The target was the KH type-2 domain of small ribosomal subunit protein uS3c from Mesostigma viride: IRKYLNAKLANAGVARIDIQRKADQVEIEIYTARPGLVVGRTGKGIENLIRDLQDKLRNKRKFRITITYLQ

The starting binder was a nanobody (VHH): EVQLVESGGGLVQPGRSLTLSCAASGFTFSDYYMGWYRQAPGKQRELVAAIGDDVIFRIDSVRGRFTISRDNAKNSIYLQMNSLRPEDTALYYCARSRERYDPNLRHNYWGQGTQVTVSS

Structure prediction before any mutation:
């Protein structure tokens, strides 16, 4: 997960990515100074990112993504 | 005929809590990102938090204090505001994204706002 996110979000102003694995879901927090780049760099936004992660992990786990805008 | 109606604002002392609500109508609620913006006097309107299905946006200054949620059955979003500070004083607006499934909230649809004032 982390390797994929780092590659996908390169140059998106990401300072930190926290990943927490729970029984039924994976929680990802992305800290960025430029939240528009996180959304824009993945095409139709975060929904495509979630779909790609689910494909790469070949599981049905639910993902919850929180994007924290560093001011 | 999109309508967004905010409620829950008020005057509170620092450290107290408020829950803002936004009731929405006129569109297929579950298809859109929804969010909260705020505007203090003399300042630009700023994003506080937004929510889609699996994605939440928020500014860092409210992390740990404010929680956005949605209830698709009630066509509503909420903002639980804990540990309120004087700098949270602002007019709070509910907003809907312009396009379905678009995490970029645009200012085309929002309500009249609900005032939150945090003062001793």

The site centred on a target strand running through R64 to Y69. The binder's CDR2 and the adjoining framework lay alongside it, with D54, I56, R58 and D60 pairing backbone to backbone with target I65, I67 and Y69. Binder V55 and F57 faced a hydrophobic patch formed by target I67 and the helical residues V39, I46 and I50, while binder I56 and R58 covered a more polar surface of target E29, R64, T66 and T68.

Residues are numbered sequentially along each chain, not by an antibody scheme. All structures and outcomes were computed predictions, and none was confirmed by experiment. Each mutant was built on and compared with the reference, meaning the best design up to that point.

## Mutant 1: D54I and I56Y

Both changes fell in CDR2. Binder D54 had paired with the backbone of target I65, while I56 paired with target I65 and I67 and rested against R64 and T66. The mutant scored below the reference and was dropped.

The backbone bonds survived, and Y56 kept the isoleucine's partners. I54 added contact with target E47, I50 and I65, and binder R63 gained polar bonds to target E29 and Y31. These gains did not explain the decline, and neither change could be blamed alone.

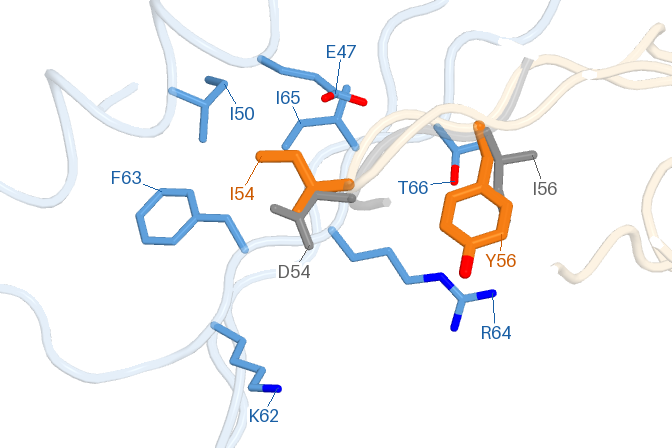
D54I and I56Y near target E47, I50 and K62 to T66, with old side chains in gray, new ones in orange and target residues in blue. Each close-up shows one of several predicted models, with close polar atoms joined by dashes; the text follows the consensus of the predictions, so the two can differ.

## Mutant 2: D53I

Isoleucine replaced CDR2 residue D53, which had a backbone hydrogen bond with target R64. Predicted binding was essentially unchanged, and the reference stayed. I53 made no lasting contact with the target, so the lost bond had probably contributed little.

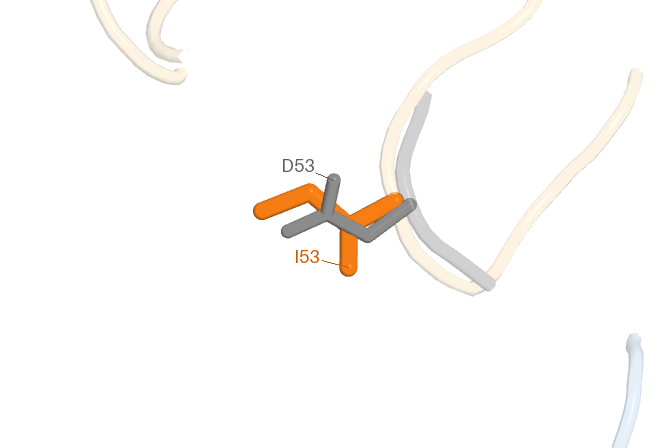
The binder's D53I change, with no target residue near enough to be drawn.

## Mutant 3: Y33F

This CDR1 change removed the hydroxyl from Y33, a hydrogen-bond partner of target E47. The mutant scored about level with the reference and was not kept.

F33 only grazed target I46 and E47. Binder D53 picked up a backbone hydrogen bond with E47, although their negative charges now sat close together. Either the tyrosine's bond was worth little or the rearrangement made up for it.

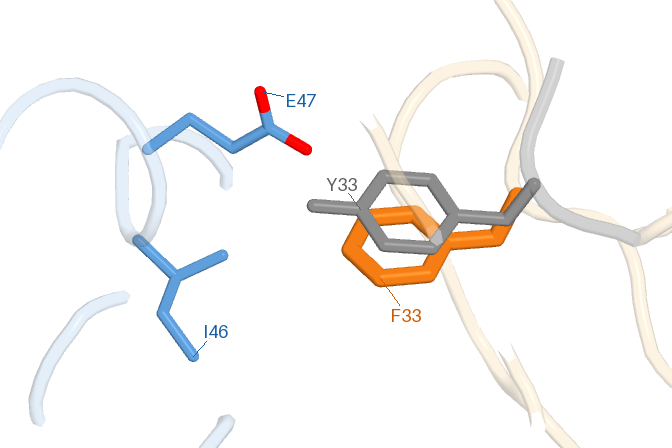
Y33F beside target I46 and E47.

## Mutant 4: R58A

Binder R58, in CDR2, had formed a salt bridge with target E29, leaned on T66, hydrogen-bonded to T68 and paired with the backbone of I67 and Y69. With alanine there, predicted binding was far weaker, and arginine stayed.

The binder could no longer be placed reliably, so there were no new contacts to read. Alanine can neither reach the glutamate nor offer a polar side chain to the threonines, and it is a modest strand former; all of this may have contributed.

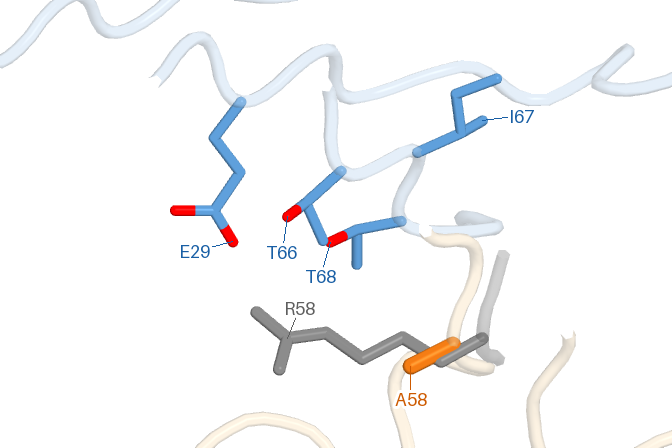
R58A with target E29, T66, I67 and T68.

## Mutant 5: F57P

Proline took the place of CDR2 residue F57, whose ring had sat against target V39 and I67. This mutant scored far below the reference and was discarded.

Its position on the target was uncertain. Proline lacks a backbone NH and restricts the chain's geometry, so it probably distorted the pairing strand as well as giving up the ring's hydrophobic contact.

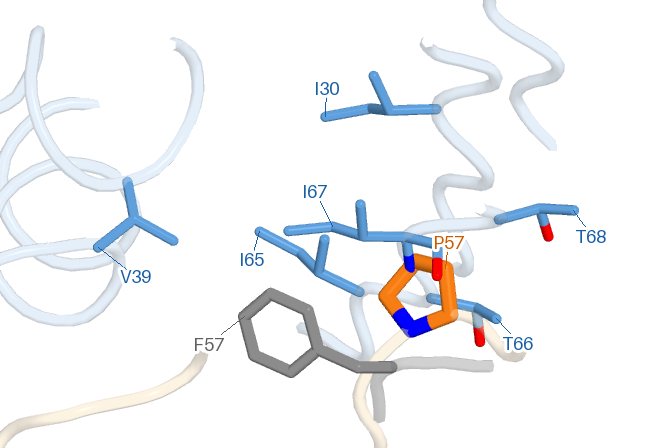
F57P, laid onto the earlier design's pose, with target I30, V39 and I65 to T68.

## Mutant 6: R58N

A short, neutral amide replaced the binder arginine that had reached target E29, T66 and T68. Predicted binding was weaker, leaving the reference as it was.

N58 kept the backbone bonds to target I67 and Y69 but none of the side-chain contacts. Binder R63 gained a salt bridge to target E29 and a hydrogen bond to Y31, and binder F57 met target P35. Apparently these could not replace a long, positively charged side chain at 58.

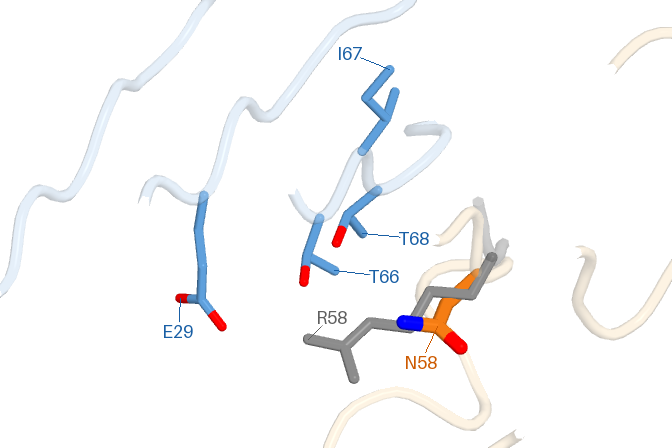
R58N opposite target E29 and T66 to T68.

## Mutant 7: I56F

Binder I56, which lay across target R64 and T66, became phenylalanine. The score hardly moved, and isoleucine was retained.

F56 covered the same residues and preserved the strand pairing. Elsewhere, binder R63 bonded to target E29 and Y31, and binder N104 to the backbone of target R41. Position 56 seemed to have room for a ring, with no net benefit here.

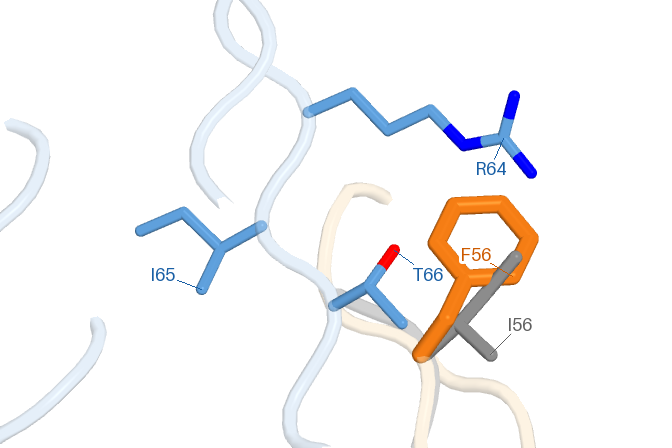
I56F against target R64, I65 and T66.

## Mutant 8: D54L and I56P

Leucine and proline went into the binder positions whose backbones had paired with target I65 and I67; I56 had also touched target R64 and T66. The pair scored below the reference and was not carried forward.

No dependable binding pose emerged. Proline at 56 cannot donate a backbone hydrogen bond, making it a natural suspect, but its effect could not be separated from the leucine's.

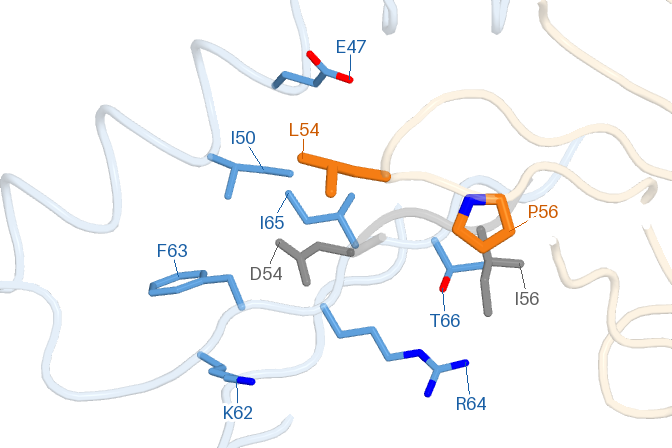
D54L and I56P with target E47, I50 and K62 to T66.

## Mutant 9: D54Q

Binder D54, engaged only through its backbone bond to target I65, became the longer, uncharged glutamine. Predicted binding was stronger, and this mutant became the reference.

Q54 kept that bond and reached target F63, while binder N104 gained a hydrogen bond to the backbone of target R41. The extra reach may have helped, as may shedding a negative charge in the vicinity of target E47 while remaining polar.

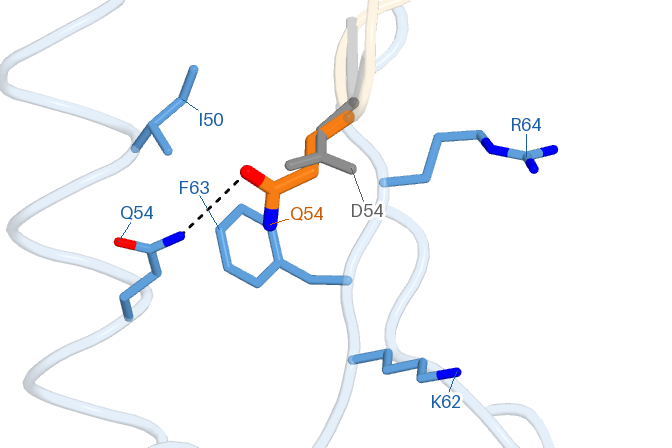
The binder's D54Q change among target I50, Q54, K62, F63 and R64.

## Mutant 10: Q54G and I56T

Glycine replaced binder Q54, which had touched target F63, and threonine replaced binder I56, which had covered target R64 and T66. The result scored far below the reference, so neither change was kept.

The strand still paired, and T56 hydrogen-bonded to target T66. However, both positions lost their side-chain packing, and binder V55 left target I50. Backbone pairing seemed to need side-chain support, and glycine may have loosened the loop, though each change's share was unknown.

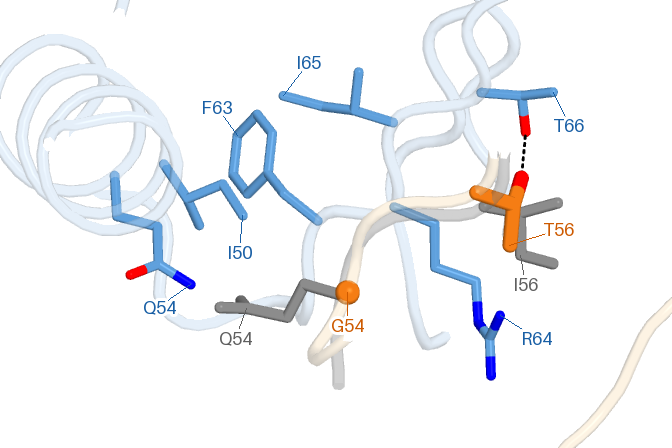
Binder changes Q54G and I56T near target I50, Q54 and F63 to T66.

## Mutant 11: Q54M

Methionine, similar in length but nonpolar, replaced the binder glutamine lying against target F63. Predicted binding weakened, and glutamine stayed.

M54 lay instead against target E47, I50, R51 and I65. Binder Y33 and V55 gained contact with target E47, but binder V55, P103 and N104 lost target I50, I46 and R41, respectively. Isoleucine had faced the same way in mutant 1, suggesting that a hydrophobic residue here was drawn toward the helix at some cost to the overall fit.

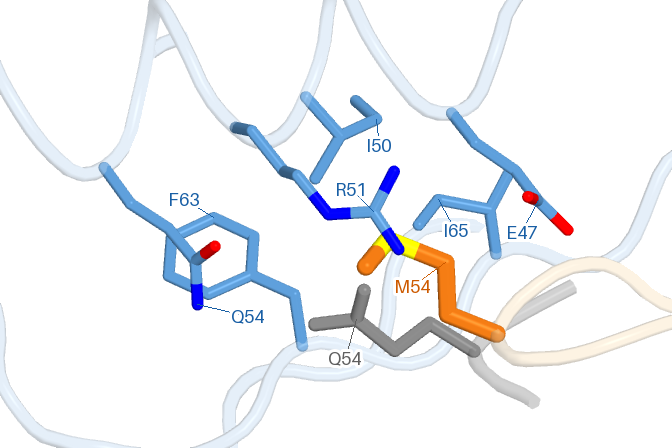
The binder's Q54M change with target E47, I50, R51, Q54, F63 and I65.

## Mutant 12: E99G

In CDR3, E99 had no consistent contact with the target and was changed to glycine. The mutant scored above the reference and took its place.

G99 made no lasting contact either, so the contacts offered no explanation. Removing a charge or freeing the CDR3 backbone might have helped indirectly.

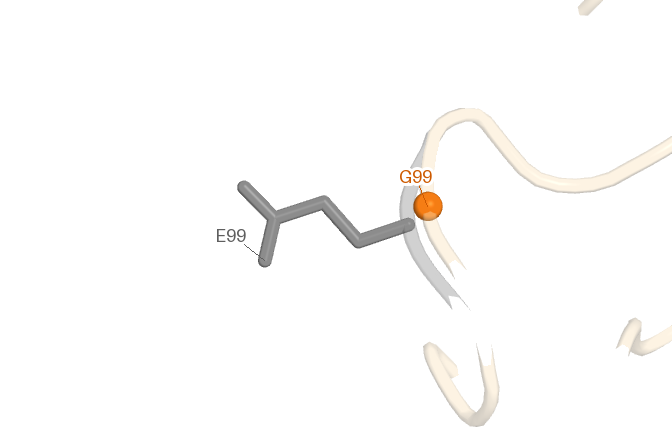
The binder's E99G change, with no target residue close enough to appear.

## Mutant 13: I56Y and R100I

Tyrosine replaced binder I56 over target R64 and T66, and isoleucine replaced CDR3 residue R100, which had no regular partner on the target. Together they gave stronger predicted binding, and both entered the reference.

Y56 kept the existing contacts, and I100 settled on target V39. Binder F57 shifted from target V39 to P35, and binder V55 from target I46 to I65. Binder Y33 bonded to target E47, while binder Q54 left target F63. Hydrophobic cover from CDR3 was a plausible source of the gain, but neither change was tested alone.

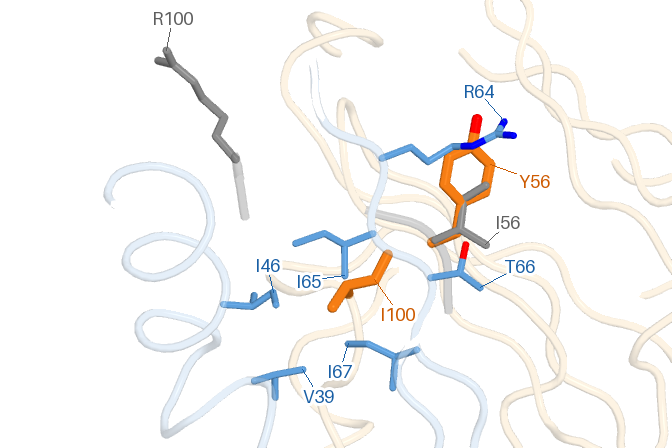
I56Y and R100I with target V39, I46 and R64 to I67.

## Mutant 14: I59Y

At the end of CDR2, I59 had nestled against target Y69 and Q71. Changing it to tyrosine made predicted binding far weaker, and the reference stood.

The prediction gave no trustworthy placement of the binder. The larger ring may not have fitted where the compact isoleucine did, although no contacts were available to check this.

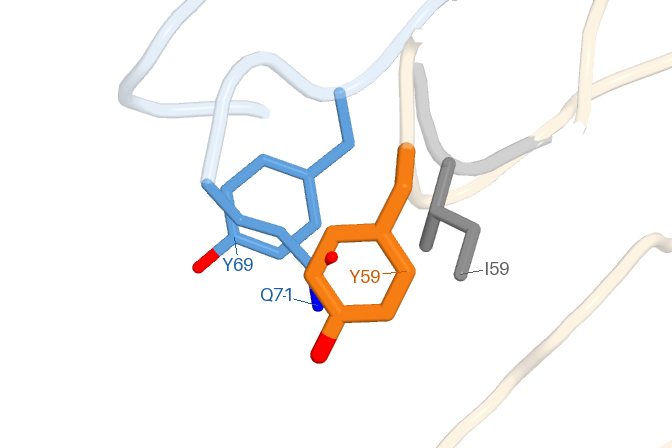
I59Y, laid onto the earlier design's pose, beside target Y69 and Q71.

## Mutant 15: F57H

Binder F57, by now in contact with target P35, I67 and Y69, became histidine. The mutant scored far below the reference and was set aside.

H57 touched and hydrogen-bonded to target Y69 but lost P35 and I67. Binder I59 came away from target Y69 and Q71, and binder E46 lost its bond to Q71. New contacts from binder Y33, L47 and D53 did not compensate. A smaller, polar ring was probably a poor match for this hydrophobic patch.

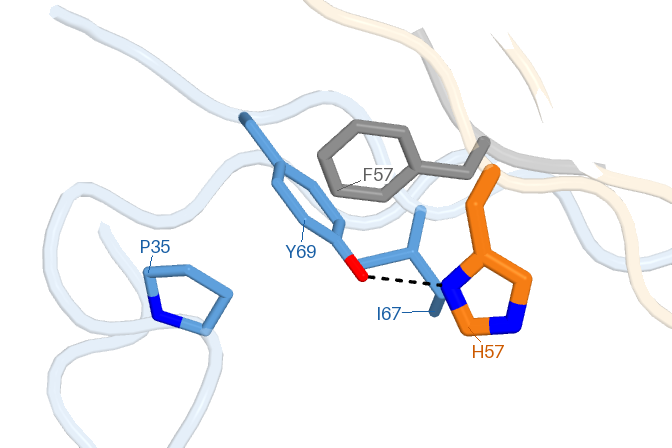
F57H among target P35, I67 and Y69.

## Mutant 16: R58S

Serine replaced binder R58, whose side chain still engaged target E29, T66 and T68. Predicted binding was weaker, so arginine was retained.

Like asparagine, S58 kept only the backbone bonds to target I67 and Y69, while binder R63 moved against target T68. A small polar residue apparently sustained the pairing but could not supply arginine's reach or charge.

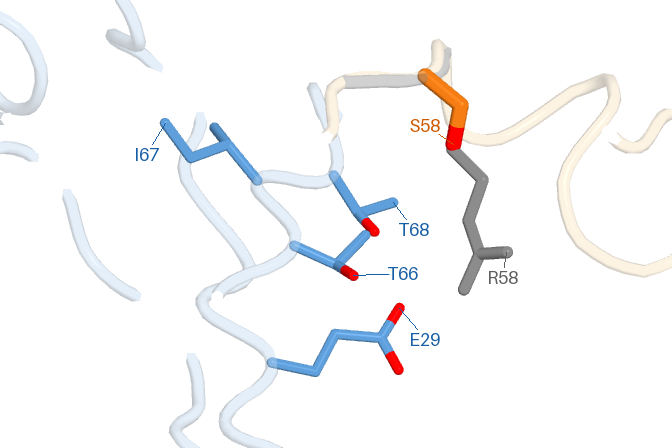
R58S facing target E29, T66, I67 and T68.

## The best design and what the target favored

Mutant 13 ranked highest in the series. It carried D54Q, I56Y, E99G and R100I, scored far above the starting binder and had a confidently predicted interface.

Its sequence was: EVQLVESGGGLVQPGRSLTLSCAASGFTFSDYYMGWYRQAPGKQRELVAAIGDQVYFRIDSVRGRFTISRDNAKNSIYLQMNSLRPEDTALYYCARSRGIYDPNLRHNYWGQGTQVTVSS

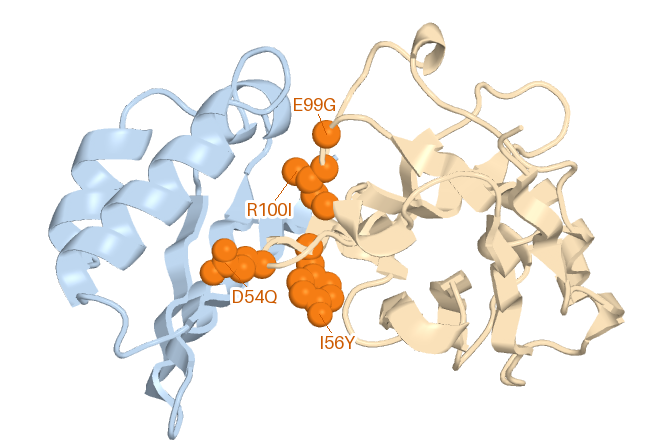
The whole final complex, with the target in pale blue, the binder in pale orange and side chains that differ from the start as orange spheres.

The predictions favored a binder whose residues 54 to 60 paired as a strand with target I65 to Y69. At its core, they preferred phenylalanine at 57 against target P35, I67 and Y69, arginine at 58 reaching target E29, T66 and T68, and isoleucine over tyrosine at 59. Glutamine did best at 54, and in the final model it hydrogen-bonded to the target's own Q54. Position 56 accepted isoleucine or an aromatic ring over target R64 and T66.

Binder V55 and framework residues E46, D60 and R63 also made contact, but were never varied. In CDR3, the favored design had glycine at 99, with I100 on target V39 and Y101 over target P35, G36 and V39. Binder positions 33 and 53 tolerated the changes tried.

The predictions argued against proline within the paired strand, a polar ring at 57, a short side chain at 58 and a bulky ring at 59. They also disfavored the mutants with a hydrophobic residue at 54, or with small residues at both 54 and 56. Added contacts alone were a poor guide, since several mutants gained them and still scored below the reference.